Designing an antibody against the NEAT domain of IsdC

A binder for this site had to cover exposed aromatic and aliphatic side chains while also satisfying the charged and polar groups beside them, which are costly to bury without a partner. The target was the NEAT domain of iron-regulated surface determinant protein C (IsdC) from Staphylococcus aureus, and the binder was an antibody Fv. Every structure and outcome here was computed, and none was measured.

Target sequence: ADSGTLNYEVYKYNTNDTSIANDYFNKPAKYIKKNGKLYVQITVNHSHWITGMSIEGHKENIISKNTAKDERTSEFEVSKLNGKIDGKIDVYIDEKVNGKPFKYDHHYNITYKFNGPTDVAG

Starting design: VH: QVQLQQSGPRLVRPSQTLSLTCAISGDSDSTLIYYWSWIRQSPSRGLEWLGRTSLIDLGANKYAVSVESRITVNPDTSRNQFTLQLNSVTPEDTALYYCARAEYTFFDIKPFDYWGQGTLVTVSS VL: QSALTQPASVSGSPGQSITISCTGTSSDILSDNYVHWYQQHPDKAPKVLLYEVSKRASGVSSRFSGSKSGNTASLTISGLQAEDQADYHCQSVTASNLLVFGGGTKLTVL

Predicted complex (target, then binder):
Amino acid sequence: ADSGTLNYEVYKYNTNDTSIANDYFNKPAKYIKKNGKLYVQITVNHSHWITGMSIEGHKENIISKNTAKDERTSEFEVSKLNGKIDGKIDVYIDEKVNGKPFKYDHHYNITYKFNGPTDVAG
Amino acid sequence: QVQLQQSGPRLVRPSQTLSLTCAISGDSDSTLIYYWSWIRQSPSRGLEWLGRTSLIDLGANKYAVSVESRITVNPDTSRNQFTLQLNSVTPEDTALYYCARAEYTFFDIKPFDYWGQGTLVTVSS
Amino acid sequence: QSALTQPASVSGSPGQSITISCTGTSSDILSDNYVHWYQQHPDKAPKVLLYEVSKRASGVSSRFSGSKSGNTASLTISGLQAEDQADYHCQSVTASNLLVFGGGTKLTVL
């Protein structure tokens, strides 16, 4: 099929162990094959904290937002739908907590583990 | 420096709700995210992580499977504290209860670096 | 049962080395996860001893070392001393990002 659902997890970079970041990635993802290329569509929660994402060096293409849920869905070209693919996330928080400023500004490497159908090759 | 001060009753009857409070004092690093947990200890089960909350991310609570149907951990950002509620207790909930802090990253959770003084809670008629 | 298995007790004489193991019991724990170790003396809260498998907390003697191979983490105490008599706990996470402790190991210094 040229589209469908895609099971995945987010692992700690270059490991087989689930990252804490996985909690911010909604499941399942979707996949689309078009014009000979493979794409994944990934929805994150806490969208206002996760200020950037990339997979295999491809920056996200934001295709929809749900402001009420603080979610967004982004599309990425990928080389495959099965196996481990590296990516990055940017986390930025600039808020007040109990009247005091709080700033958090970090960039993480992560590993996606995709478990897609084997008949859709990358 | 950070200090965690626990309060709450030490004797609870079976079927009632155990409620404990952990008050946080001192300055935490404003560039880090912390999770605040309840952990209990008994001779038969050792240390048992019960659940956690965040003072920044209201809704980031997670609970151990063994207690998830009975537990609530509530943040109180305005008072810089958090609470444990454990419903429908039995004598098996008799334990030494600790609150504890751990730094959270989107990569991993760091070890618990500050602990409260502990509260021995007995569940008995 | 705990998802992390430790021996219930270990003993050694002053000057000897001992090792305490912490083994994950399923594929959803520990293969590449970090392991933290805590030391707990009687009537005191646990304190961080080692973190991220092998890093020593501030002030912890180099006599304490950690390693991990496959699904087993190890805490080694060399040059055993009387004050090392304590309970030792390992801690990690599950695949669903829940925190878990091992059952604990009582170290007796003979």

Binder residues are marked VH or VL, and all others belong to the target. Numbering runs sequentially along each chain, with no antibody scheme. Each trial made one or more swaps in the template, meaning the best design up to that point.

Trial 1. VH F107V, VH D108I and VL S31K came together. VH F107 had rested against target K12 and Y108, VH D108 had formed a salt bridge with K12, and VL S31 had grazed D17. Predicted binding was about the same, and the template stayed. VH V107 made backbone hydrogen bonds with S19 and I20, VH I108 still touched K12, and VL K31 remained peripheral. The new bonds may have offset the lost salt bridge.

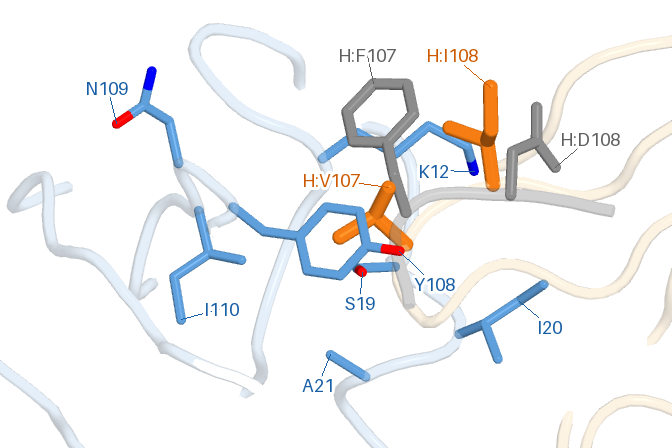
VH F107V and D108I near target K12, S19, I20 and Y108, with old side chains gray, new ones orange and target residues blue. These views use one predicted model apiece and draw its polar contacts as dashes; the text follows the consensus of the predictions, so the two can differ.

Trial 2. VL N33S and VL A95S changed residues that had made backbone hydrogen bonds with target D17 and T18, respectively. Predicted binding was stronger, and both swaps entered the template. VL S33 hydrogen-bonded to D17, VL S95 kept the T18 bond, and VL D32 no longer held its charge close to D17. A better fit around that acid probably helped, though neither swap was tested alone.

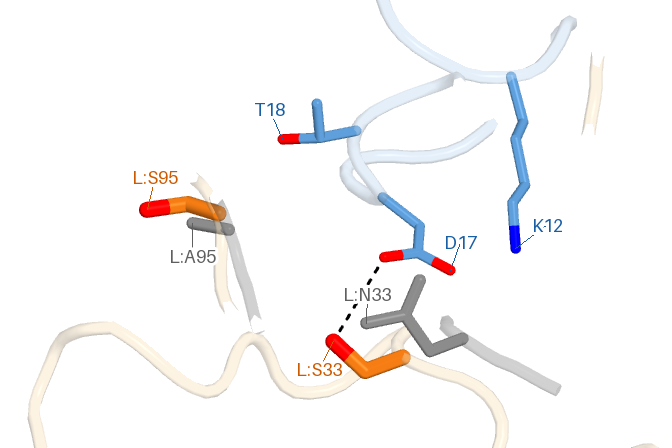
VL N33S and A95S with target K12, D17 and T18.

Trial 3. VH L32Q was paired with VH F106L. VH L32 had only brushed target F102, whereas VH F106 had nestled among Y24, W49, V91, Y104 and Y108. The pair made predicted binding far weaker. No reliable pose emerged. Leucine may have underfilled the aromatic pocket, although the glutamine could also have contributed.

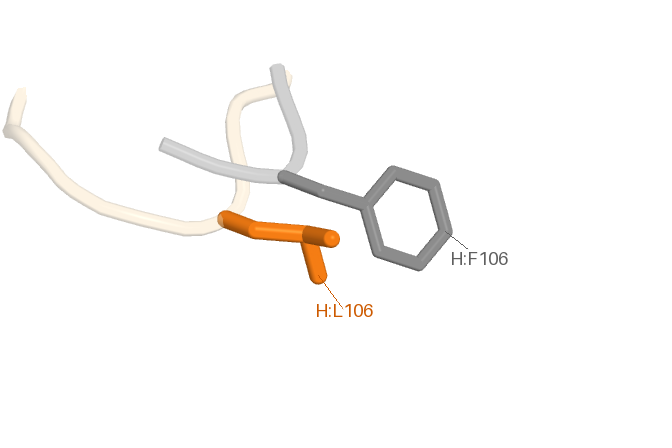
VH F106L, with the old binder laid onto the new pose and no target residue near enough to draw.

Trial 4. VH I109F put a ring where isoleucine had leaned on target I20. Binding was predicted to be much weaker. The phenylalanine hardly reached I20, and VH I56 lost its contacts with V97 and F102. The extra bulk seemed to shift the binder away from a good fit elsewhere.

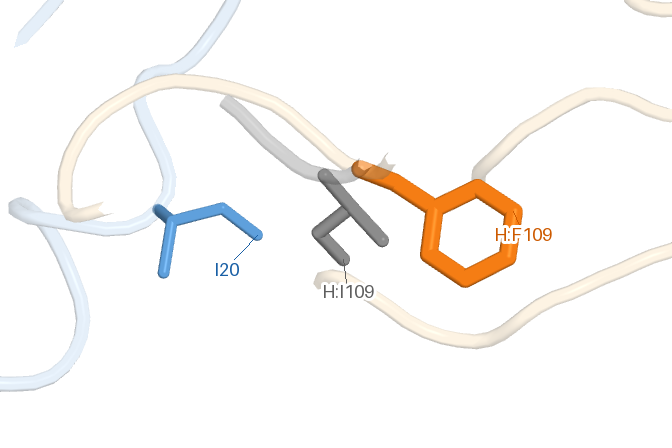
VH I109F beside target I20.

Trial 5. This trial combined VH D108T, VL L30S and VL S95R. The old residues had, in that order, paired with target K12, skimmed N16 through T18, and made a backbone hydrogen bond with T18. Predicted binding weakened sharply. VH T108 replaced the salt bridge with a hydrogen bond and VL S30 bonded to the N16 backbone, but VL R95 lost the T18 bond. Arginine may have fitted poorly, though the three effects could not be separated.

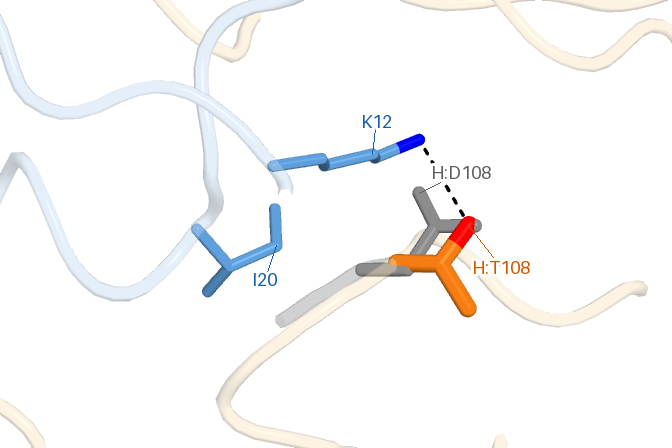
VH D108T with target K12 and I20.

Trial 6. VH S30Y and VH D108Y introduced two tyrosines. VH S30 had lightly touched target P101, F102 and K103, and VH D108 had held the salt bridge to K12. The result was far weaker predicted binding. The complex could not be modelled with confidence, perhaps because one or both rings lacked room.

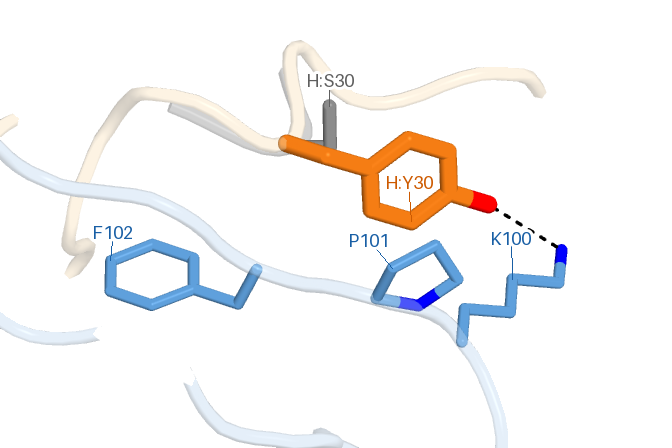
VH S30Y near target K100, P101 and F102.

Trial 7. The swaps were VH F107Q, VH D108E and VL D32Y. Both VH residues had contacted target K12, the phenylalanine also meeting Y108, while VL D32 had lain along T15, N16 and D17. Predicted binding was essentially unchanged, so the template stood. VH Q107 bonded to the backbones of Y13 and N109, and VH E108 kept the salt bridge, but VL Y32 only grazed D17. Gains on VH may have balanced losses on VL.

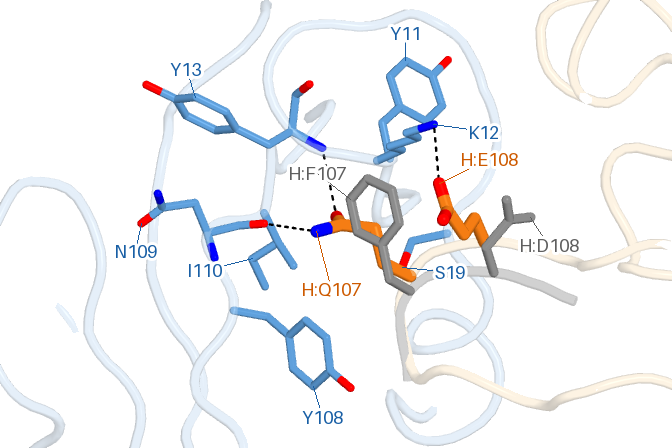
VH F107Q and D108E among target K12, Y13, Y108 and N109.

Trial 8. VH F106Y added a hydroxyl to the ring enclosed by target Y24, W49, V91, Y104 and Y108. Predicted binding became far weaker. There was no dependable pose to inspect, but the pocket plausibly offered the hydroxyl neither space nor a partner to repay its removal from water.

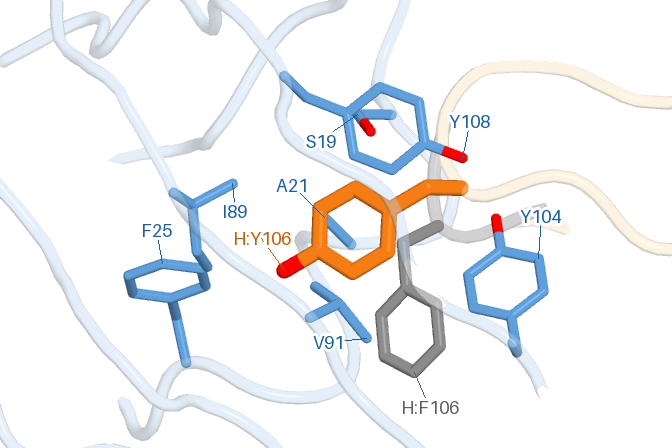
VH F106Y with target A21, I89, V91, Y104 and Y108.

Trial 9. VL S33Y replaced the serine that had hydrogen-bonded to target D17. Predicted binding was weaker. The tyrosine spread across K12, T15 and D17 without making that bond, suggesting that broader contact was a poor substitute for a small, well-placed polar group.

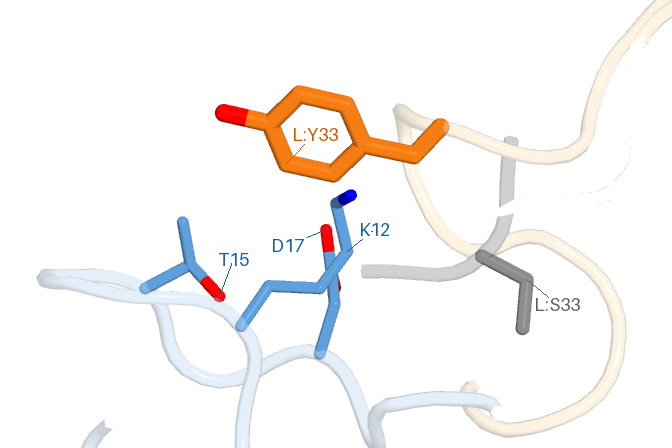
VL S33Y near target K12, T15 and D17, with the old binder laid onto the new pose.

Trial 10. VL S33H exchanged the same serine, the partner of target D17, for histidine. Much weaker binding was predicted, and no trustworthy pose was found. Histidine can donate hydrogen bonds, so size or geometry was the likelier problem, as with tyrosine.

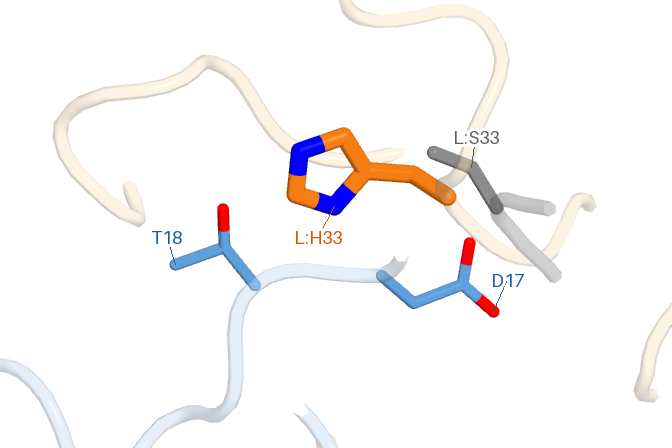
VL S33H beside target D17 and T18.

Trial 11. VH I56L accompanied VL L30Y. VH I56 had sat against target W49, V97 and F102, while VL L30 had skirted N16 through T18. Together the swaps left predicted binding far weaker. VL Y30 gained a hydrogen bond to D17, but VH L56 lost W49, and neighboring VH D57 no longer packed against H46 or W49. Altered branching may have unsettled this VH loop, though the tyrosine could have shared the blame.

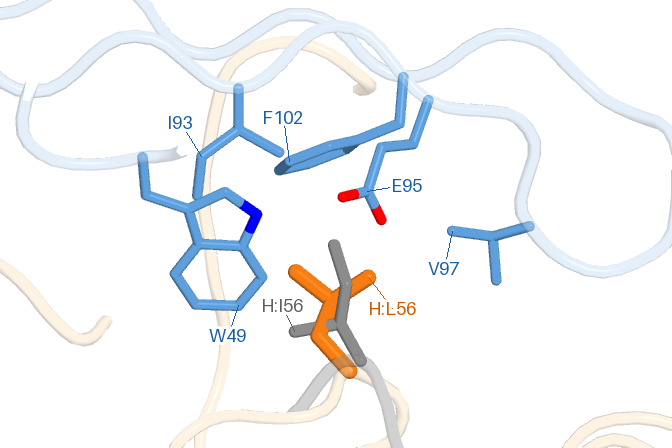
VH I56L with target W49, V97 and F102.

Trial 12. VH F107D placed an acid where the ring had touched target K12 and Y108 and the main chain had bonded to I20. Predicted binding grew stronger, and the swap joined the template. VH D107 retained the I20 bond and the Y108 contact. A carboxylate probably suited the positive surroundings of K12, although it formed no salt bridge. Contacts also shifted from VH D57 to VH L58 and VH G59.

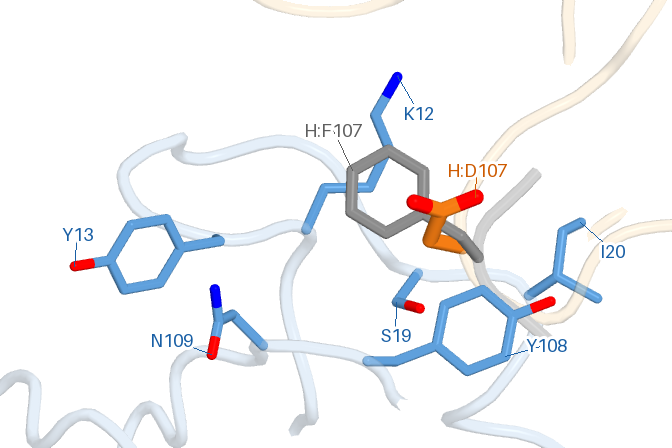
VH F107D near target K12, S19, I20 and Y108.

Trial 13. VH I56V trimmed one carbon from a side chain that, in this template, had rested on target V97. Predicted binding was far weaker. The valine made only glancing contact with W49, E95 and V97, and VH T77 lost its hydrogen bond to N98. In this setting, the shorter side chain apparently failed to seat against the hydrophobic patch.

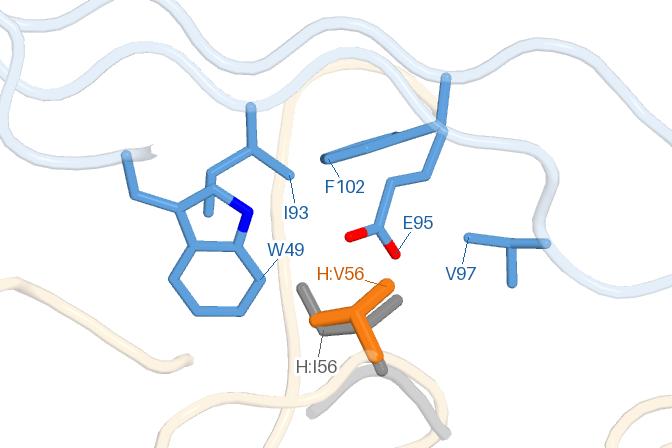
VH I56V with target W49, E95, V97 and F102.

Trial 14. VL D32L removed an aspartate that had lined target T15, N16 and D17 and bonded to the N16 backbone. This greatly weakened predicted binding. Leucine found no lasting contact, and backbone bonds to S19 and I20 disappeared elsewhere. A wholly nonpolar side chain was probably a poor match for this polar loop.

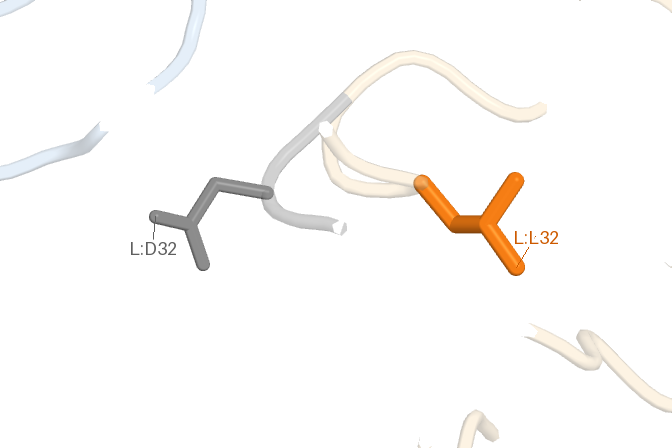
VL D32L, with the old binder overlaid on the new pose and no target residue within drawing range.

Trial 15. VL N97S shortened a residue that had touched target I20 and hydrogen-bonded to both D23 and the S19 backbone. Predicted binding came out much weaker. Serine kept only the D23 bond, likely because it lacked the reach and the two polar ends of the amide.

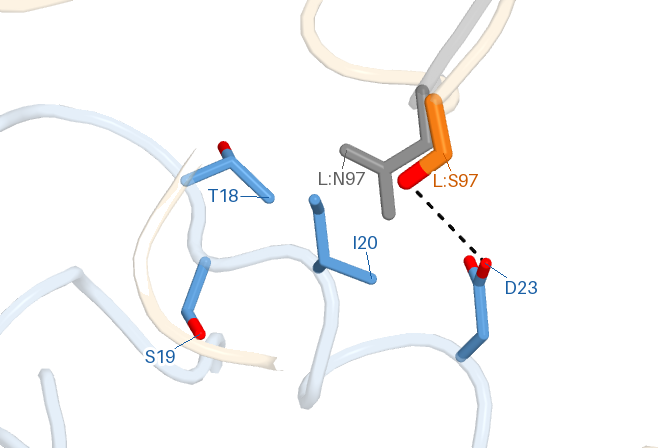
VL N97S with target S19, I20 and D23.

Trial 16. VH D107Q put a neutral amide in place of the acid that had met target Y108 and the I20 backbone. Predicted binding held about level, and the template kept aspartate. Glutamine preserved both contacts, touched K12, and bonded to S19 and the N109 backbone. Hydrogen bonding could apparently stand in for negative charge here.

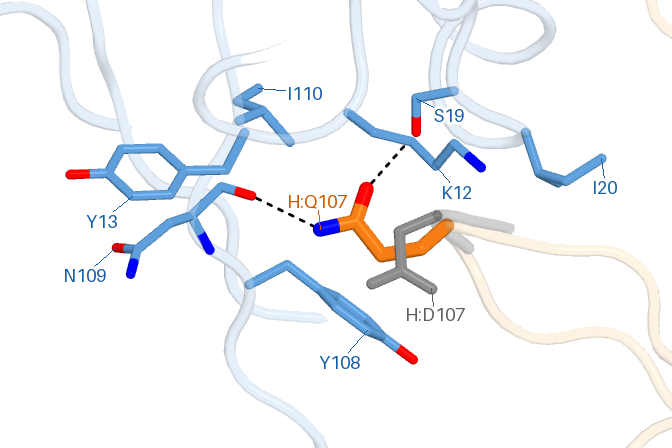
VH D107Q among target K12, S19, I20, Y108 and N109.

Trial 17. VH T31V traded a hydroxyl for a methyl on a residue at the fringe of target F102, K103, Y104 and H106. Weaker predicted binding followed. Valine stayed at the fringe and no longer approached H106, while VH D107 lost its bond to I20. The local contacts did not clearly explain the result.

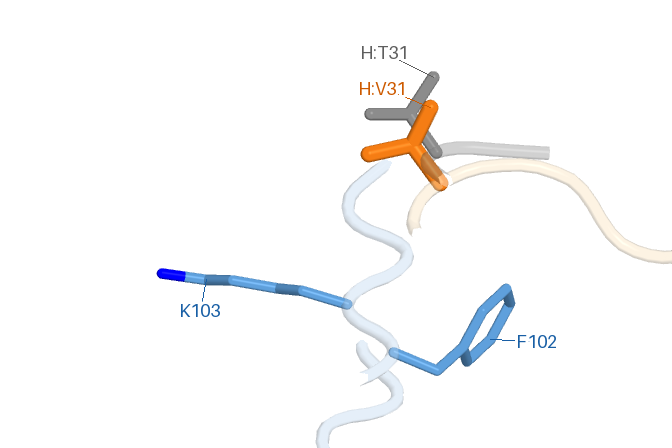
VH T31V near target F102 and K103.

Trial 18. VH I33L, VH I56V and VL Y34N were made together. VH I33 had pressed against target F102 and Y104, VH I56 had touched V97, and VL Y34 had brushed K12 and D17. Predicted binding was far stronger, and all three entered the template. VH L33 kept both aromatic partners and VL N34 stayed marginal, but VH V56 now met W49, V97 and F102, and VH D57 regained its H46 hydrogen bond. Since the valine alone had fared badly, one or both companion swaps probably changed how it was seated.

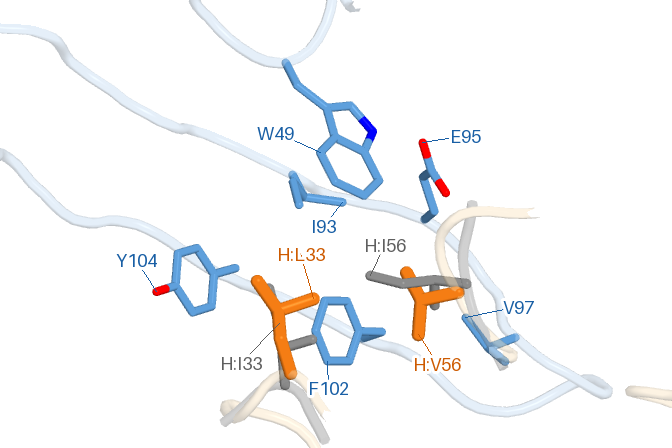
VH I56V and I33L with target W49, V97, F102 and Y104.

The design from trial 18 was the best overall, with a confidently modelled interface and far stronger predicted binding than the start. It carried I33L, I56V and F107D in VH, and N33S, Y34N and A95S in VL.

Final design: VH: QVQLQQSGPRLVRPSQTLSLTCAISGDSDSTLLYYWSWIRQSPSRGLEWLGRTSLVDLGANKYAVSVESRITVNPDTSRNQFTLQLNSVTPEDTALYYCARAEYTFDDIKPFDYWGQGTLVTVSS VL: QSALTQPASVSGSPGQSITISCTGTSSDILSDSNVHWYQQHPDKAPKVLLYEVSKRASGVSSRFSGSKSGNTASLTISGLQAEDQADYHCQSVTSSNLLVFGGGTKLTVL

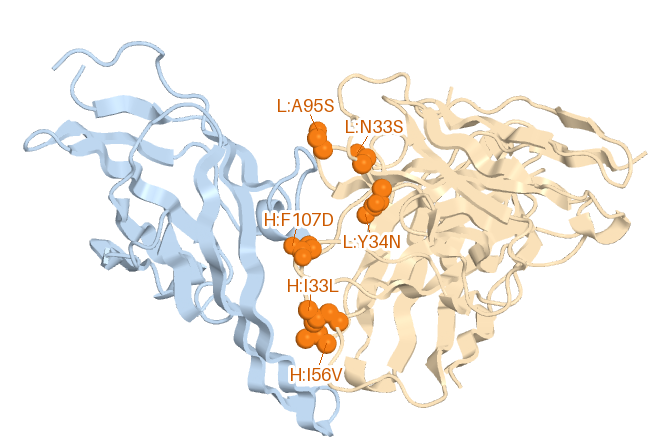
The whole final complex, with the target pale blue, the binder pale orange and side chains that differ from the start as orange spheres.

At the center of the site, the predictions favored phenylalanine at VH 106, with its ring among target Y24, W49, V91 and Y108 and its backbone bonded to A21. Around it they favored aliphatic side chains: isoleucine at VH 109 against I20, leucine at VH 33 against F102 and Y104, and valine at VH 56 against W49, V97 and F102. The last two were favored as a set with VL N34.

Along the polar stretch from target K12 to D23, the predictions preferred compact polar partners. These were aspartate or glutamine at VH 107, serine at VL 33, aspartate at VL 32 for the N16 backbone, and asparagine at VL 97 to span S19 and D23. An acid at VH 108 paired with K12, although one combination lost that salt bridge at no net cost.

The predictions argued against altering the VH F106 ring, placing rings at VH 109 or VL 33, putting aliphatic residues at VL 32 or VH 31, and shortening VL N97. They also cautioned against judging a hydrophobic swap in isolation, since the same valine appeared in both a large predicted loss and a large predicted gain.